# Substitutions in a minibinder against a dehydratase medium subunit

Target, the medium subunit of a Desulfatibacillum dehydratase: MGSPLLQVAQKPAVYLVVLGEAPDWFVQALENGLEEEGIPCERRDSQENDAVLAASQAAKASRINVGLSVKAAAGGAITGVVLHHRDLPEKRPLFHLTWEEVSTESLNRLGRNAARLVKGNPFIMDTADTAGPCGDSGTKDKLN

Starting minibinder, 86 residues: NEEEEEKKKAIIAFIIKFMKAVPYNPKYKKYYDYIYEVIIDYAKENGDSDDKNLEEKLSKLTLRQLELVLQIARLFFQYFKKKFNQ

The site combines a nonpolar patch of the target (L88, L94, F95, F123 and M125) with charged loop residues R86, D87 and R92. Binder helix 2 lies along target P89 and R92–L94, while helix 4 reaches from H85 across to L117–M125. All structures and binding effects described here are computed and would need to be confirmed by experiment. Each variant is compared with its parent, the best design up to that point.

## 1. L68I

L68I is predicted to strengthen binding. In binder helix 4, leucine rests against target H85, D87 and L88, whereas isoleucine keeps only D87 in this model. Binder L75 also loses contact with target L117. These losses do not explain the gain, although the branched side chain may fit the loop differently. The variant becomes the parent.

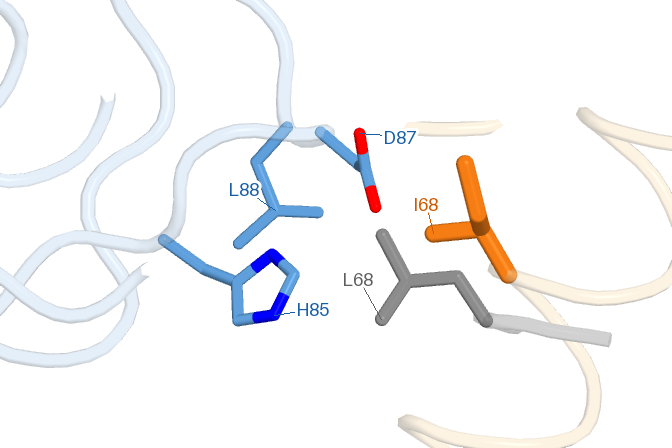
L68I beside target H85, D87 and L88, with the old side chain in gray, the new one in orange and target residues in blue. Each close-up shows one of several predicted models, with close polar atoms joined by dashes; some don't hold up in repeat predictions, and the text doesn't count them.

## 2. Y31Q/Y42M

Y31Q/Y42M ranks better than its parent. Both positions lie in helix 2, and glutamine 31 preserves the contact with target M125. Methionine 42 gives up tyrosine's hydrogen bond to the target D87 backbone but touches L88 as well as P89. The binder shifts, bringing its V38 against target P89 and its R64 closer to R86 and D87. A flexible, nonpolar side chain may suit this loop, though neither substitution is tested alone. Both are carried forward.

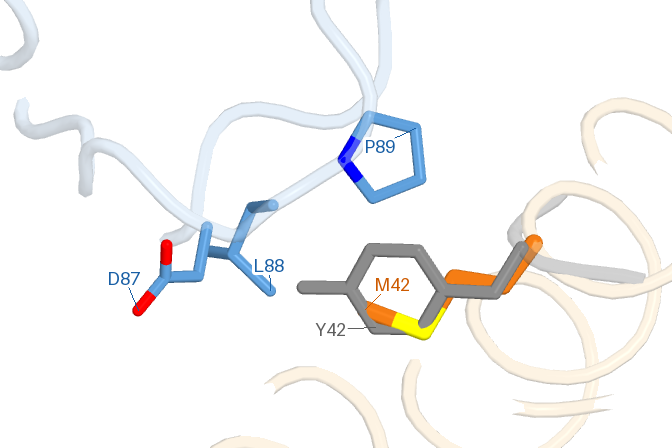
Y42M near target D87, L88 and P89, with the old binder overlaid on the new pose.

## 3. Q71S/I72Y

Q71S/I72Y is predicted to weaken binding greatly. In the parent's helix 4, Q71 hydrogen bonds to the target L117 backbone and I72 sits against L94. The variant cannot be placed on the target reliably. Serine may be too short for the hydrogen bond, tyrosine may be too bulky, or both. The parent is retained.

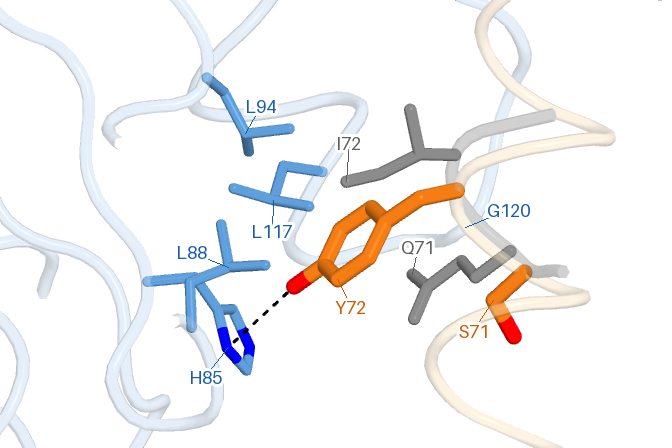
Q71S/I72Y with target H85, L88, L94, L117 and G120.

## 4. Y28D

Y28D leaves predicted binding essentially unchanged. Neither residue at this binder loop position makes a persistent target contact, which probably explains why a charge can replace the ring. The substitution is not kept.

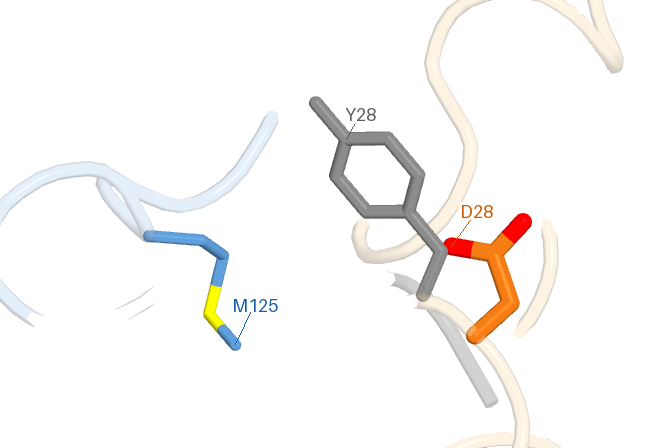
Y28D in relation to target M125.

## 5. Y34S/R64S

Y34S/R64S is computed to be highly unfavorable. Y34, in helix 2, lies against target R92, P93 and L94 and hydrogen bonds to the R92 backbone; serine does neither. In helix 4, S64 only grazes target D87, losing arginine's salt bridge along with its possible repulsion from R86. The pose moves and binder V38 leaves target P89. Either truncation could account for the decline, and both are discarded.

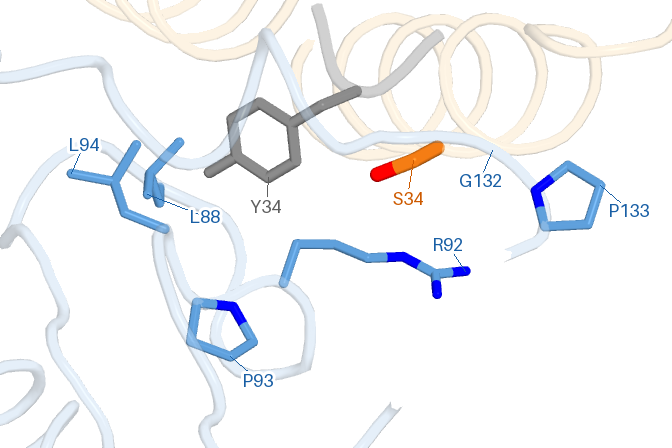
Y34S with target L88, R92, P93, L94, G132 and P133.

## 6. D33E/Y34I

D33E/Y34I ranks far worse. Binder position 33 has no lasting target contact with either acid. Isoleucine 34 lacks tyrosine's flat ring and hydroxyl, and merely brushes target L94 and F95. As the binder shifts, its E45 meets target P89, but its V38, R64 and I68 lose packing on P89, D87 and L88, respectively. Loss of Y34 is the likelier cause, though it is not isolated. The parent stands.

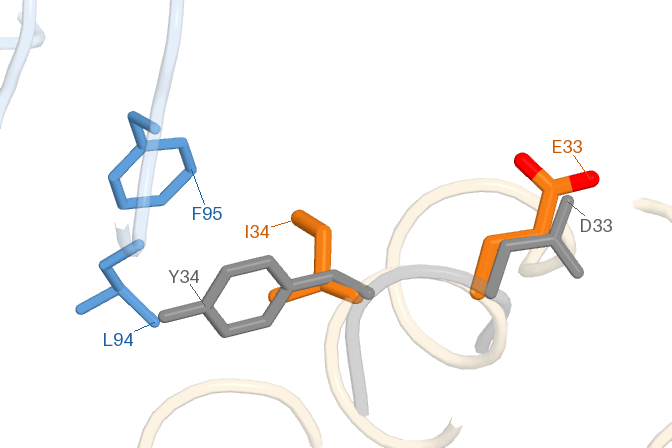
D33E/Y34I near target L94 and F95, with the old binder superposed on the new pose.

## 7. Y24W

Y24W ranks about level with the parent. In the starting design, this helix 1 tyrosine contacts target L143 and N144, but in the current parent it only skims T139. Tryptophan finds no stable partner in a shifted pose, so little seems to be gained or lost. Y24 stays.

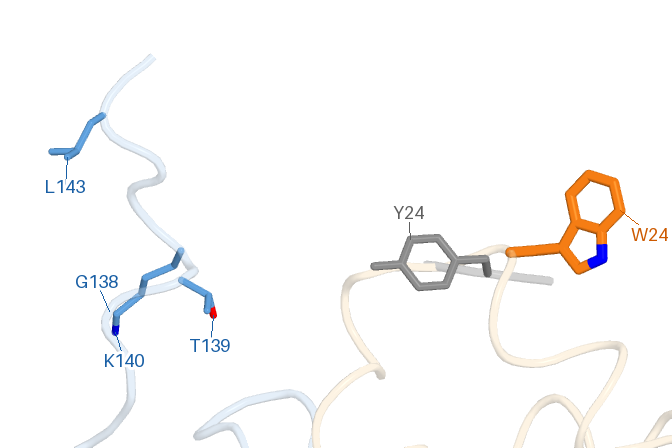
Y24W with target G138, T139, K140 and L143.

## 8. K29Y/D33F

K29Y/D33F is computed to be roughly neutral. These helix 2 positions have no consistent target contact in the parent. After a shift in pose, F33 lies against target L143 and Y29 touches it lightly. That leucine is near the chain end, which may be too mobile to reward nonpolar contact. Neither substitution is adopted.

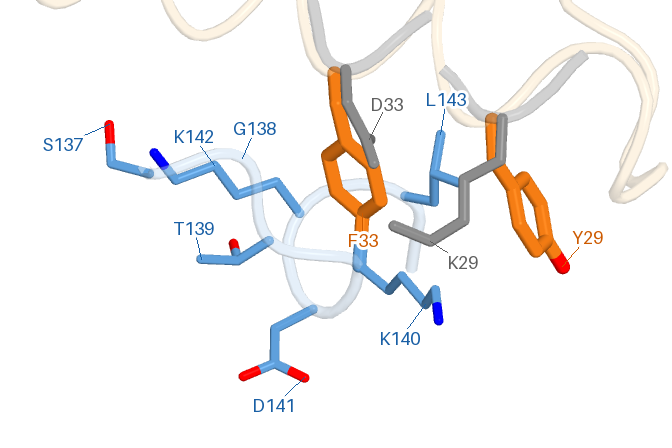
K29Y/D33F alongside target residues S137 through L143.

## 9. I68K/F76L

I68K/F76L is predicted to bind much more weakly. In the parent's helix 4, I68 contacts target H85, D87 and L88, and F76 nestles among L94, F95, F123 and M125. No reliable bound arrangement emerges for the variant. Lysine may put a charge in a partly buried position, and leucine may underfill the nonpolar patch, but their effects cannot be separated. The parent is unchanged.

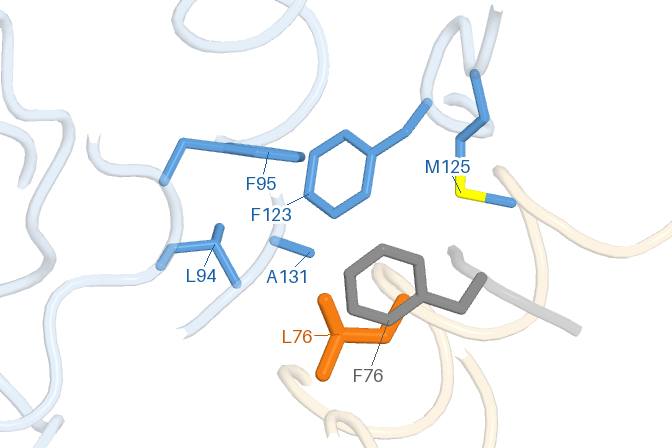
F76L among target L94, F95, F123, M125 and A131, with the variant overlaid on the earlier design's pose.

## 10. E45Q

E45Q makes little difference to predicted binding. In helix 2, glutamate just reaches target P89, and glutamine just reaches P89 and E90. The pose shifts and binder I68 parts from target L88. Removing a negative charge near E90 brings no evident benefit at this edge of the site, and E45 is retained.

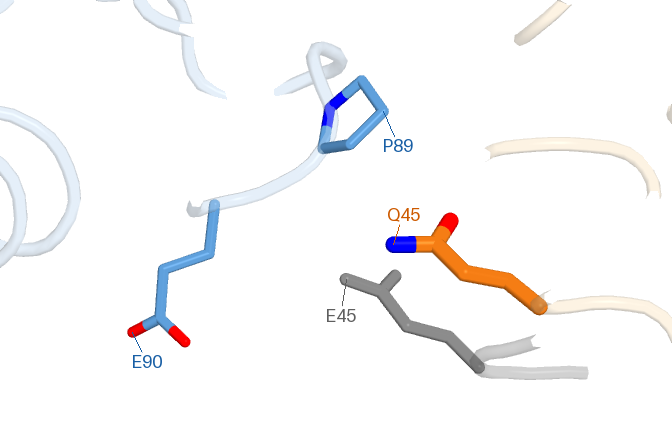
E45Q beside target P89 and E90.

## 11. P23K

P23K ranks about the same as the parent. Neither residue at this helix 1 position engages the target. In the shifted pose, binder Y34 adds a hydrogen bond to the target P93 backbone and contact with P133, without a clear payoff. The substitution is set aside.

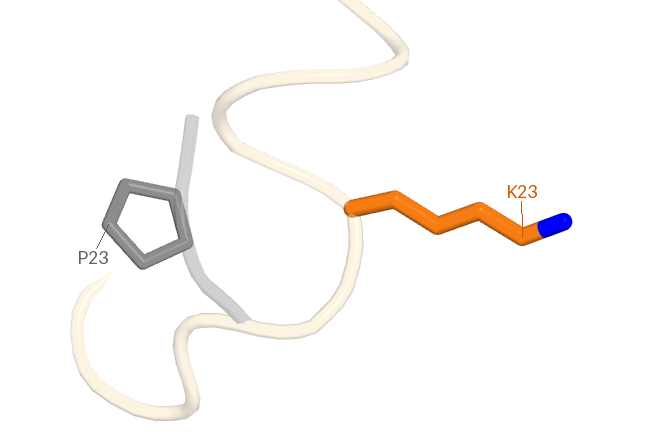
P23K, with the old binder overlaid on the new pose and no target residue close enough to draw.

## 12. L75G

L75G is predicted to bind more tightly. The helix 4 leucine contacts target L117, G120, N121 and F123; glycine gives up this packing but preserves the backbone-to-backbone hydrogen bond with F123. The binder repositions so that its Q71 meets target G120 and its Y34 gains contact with C134 and a hydrogen bond to the P93 backbone, while its V38 leaves P89. Glycine usually destabilizes helices, but here the absent side chain may let the helix settle closer to the target loop. This variant becomes the parent.

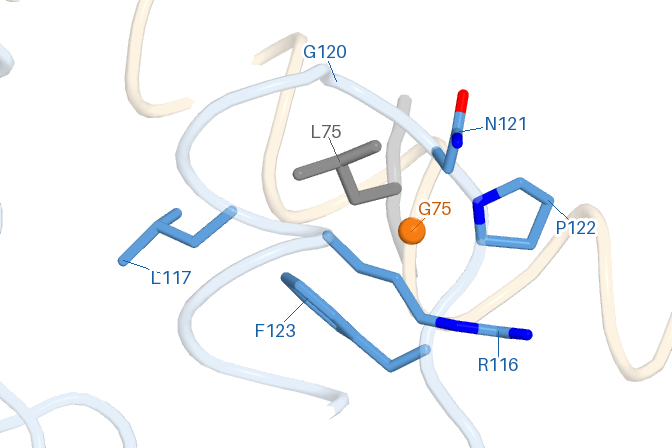
L75G with target R116, L117, G120, N121, P122 and F123.

## 13. K44G

K44G is predicted to leave binding about where it was. This helix 2 position makes no sustained target contact as lysine or glycine. Binder Y28 picks up target M125, while Y34 loses its links to P93's backbone and to C134, suggesting that those links matter little on their own. K44 is kept.

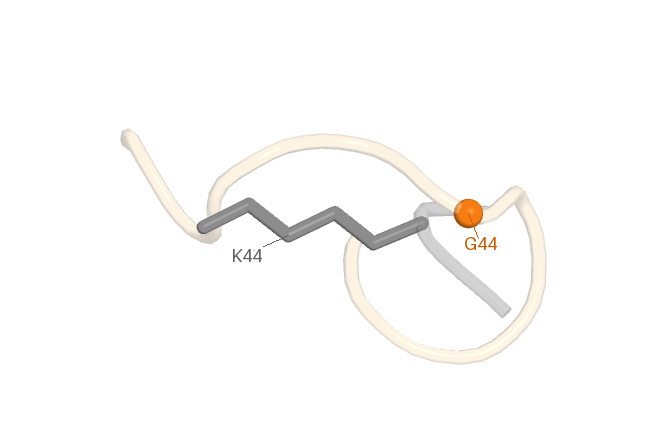
K44G, with no target residue near enough to be shown.

## 14. M19F

M19F has no appreciable computed effect. Both side chains at this helix 1 position stay off the target. With a shift in pose, binder V38 regains target P89 and Y34 loses C134. The substitution is not carried forward.

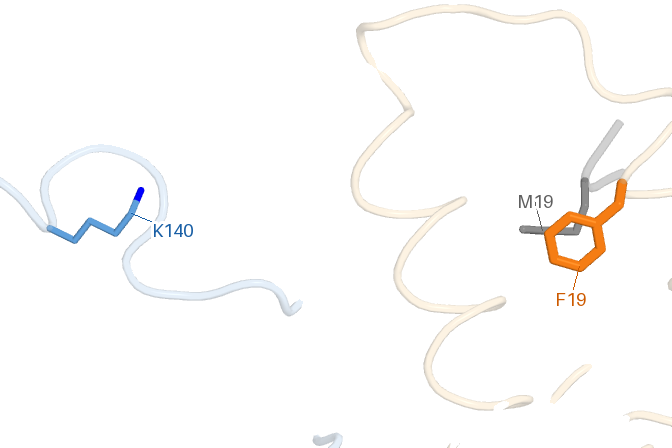
M19F in relation to target K140.

## 15. E37D/I72P

E37D/I72P is computed to be strongly unfavorable. In helix 2, D37 keeps the salt bridge to target R92 and adds others to K140 and K142, while binder Y36 also reaches K142. In helix 4, P72 retains target L94 but loses L88. Binder Q71 no longer hydrogen bonds to the target L117 backbone, and Y34 loses C134. Proline cannot donate a helical backbone hydrogen bond, so distortion of helix 4 is a plausible, though unisolated, cause. The parent is retained.

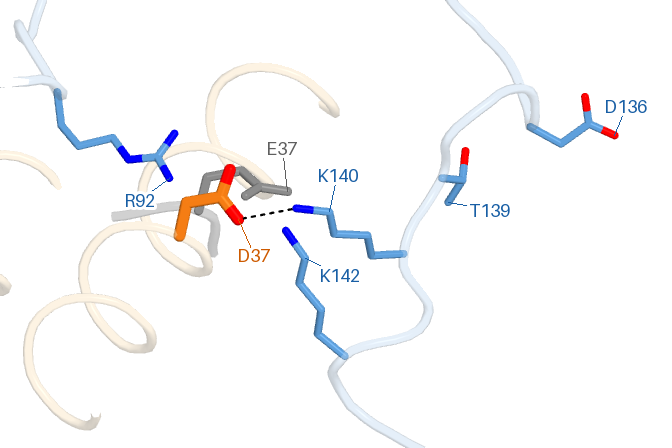
E37D with target R92, D136, T139, K140 and K142.

## 16. F76W/Q78E

F76W/Q78E ranks on a par with the parent. In helix 4, tryptophan contacts the same target residues as phenylalanine (L94, F95, F123 and M125), while glutamate 78 largely withdraws from P122. Binder V38 returns to target P89. The patch appears to accept a larger ring, although opposing effects could cancel. Neither substitution is kept.

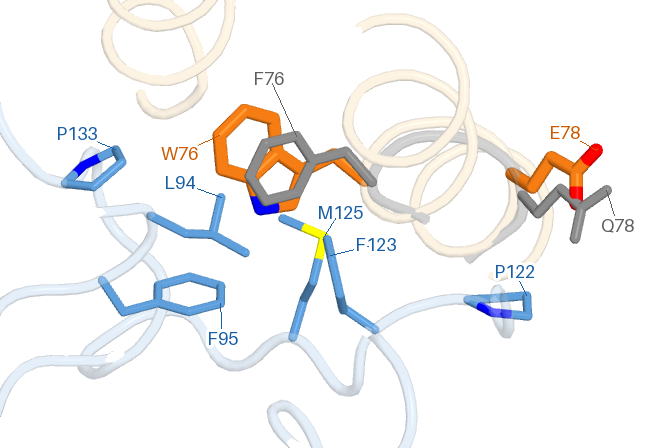
F76W/Q78E with target L94, F95, P122, F123, M125 and P133.

## Final design and preferences of the site

The best design is variant 12, which carries Y31Q/Y42M/L68I/L75G. It ranks far better than the starting design, and its interface is predicted with confidence.

Final sequence: NEEEEEKKKAIIAFIIKFMKAVPYNPKYKKQYDYIYEVIIDMAKENGDSDDKNLEEKLSKLTLRQLEIVLQIARGFFQYFKKKFNQ

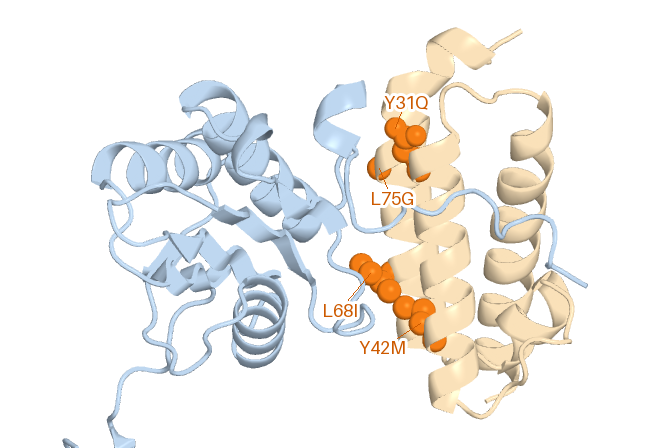
The final complex, with the target in pale blue, the binder in pale orange and side chains that differ from the start as orange spheres.

The predictions favor aromatic residues at binder positions 34 and 76: tyrosine along target R92–L94, and phenylalanine or perhaps tryptophan in the L94/F95/F123/M125 patch. Around the target H85–P89 loop they favor medium-sized nonpolar side chains, as in V38, M42, I68 and I72. At position 75, glycine is preferred to leucine and keeps the backbone hydrogen bond to target F123.

Polar contacts border this core. Binder E37 and D41 pair with target R92, binder R64 pairs with D87, and binder Q71 hydrogen bonds to the L117 backbone, though none is tested alone.

The predictions argue against smaller replacements for Y34, tyrosine or proline at 72, and the combination of lysine at 68 with leucine at 76. All of that evidence comes from paired substitutions. Changes to helix 1, or added contacts with the target's C-terminal tail, show no clear predicted benefit.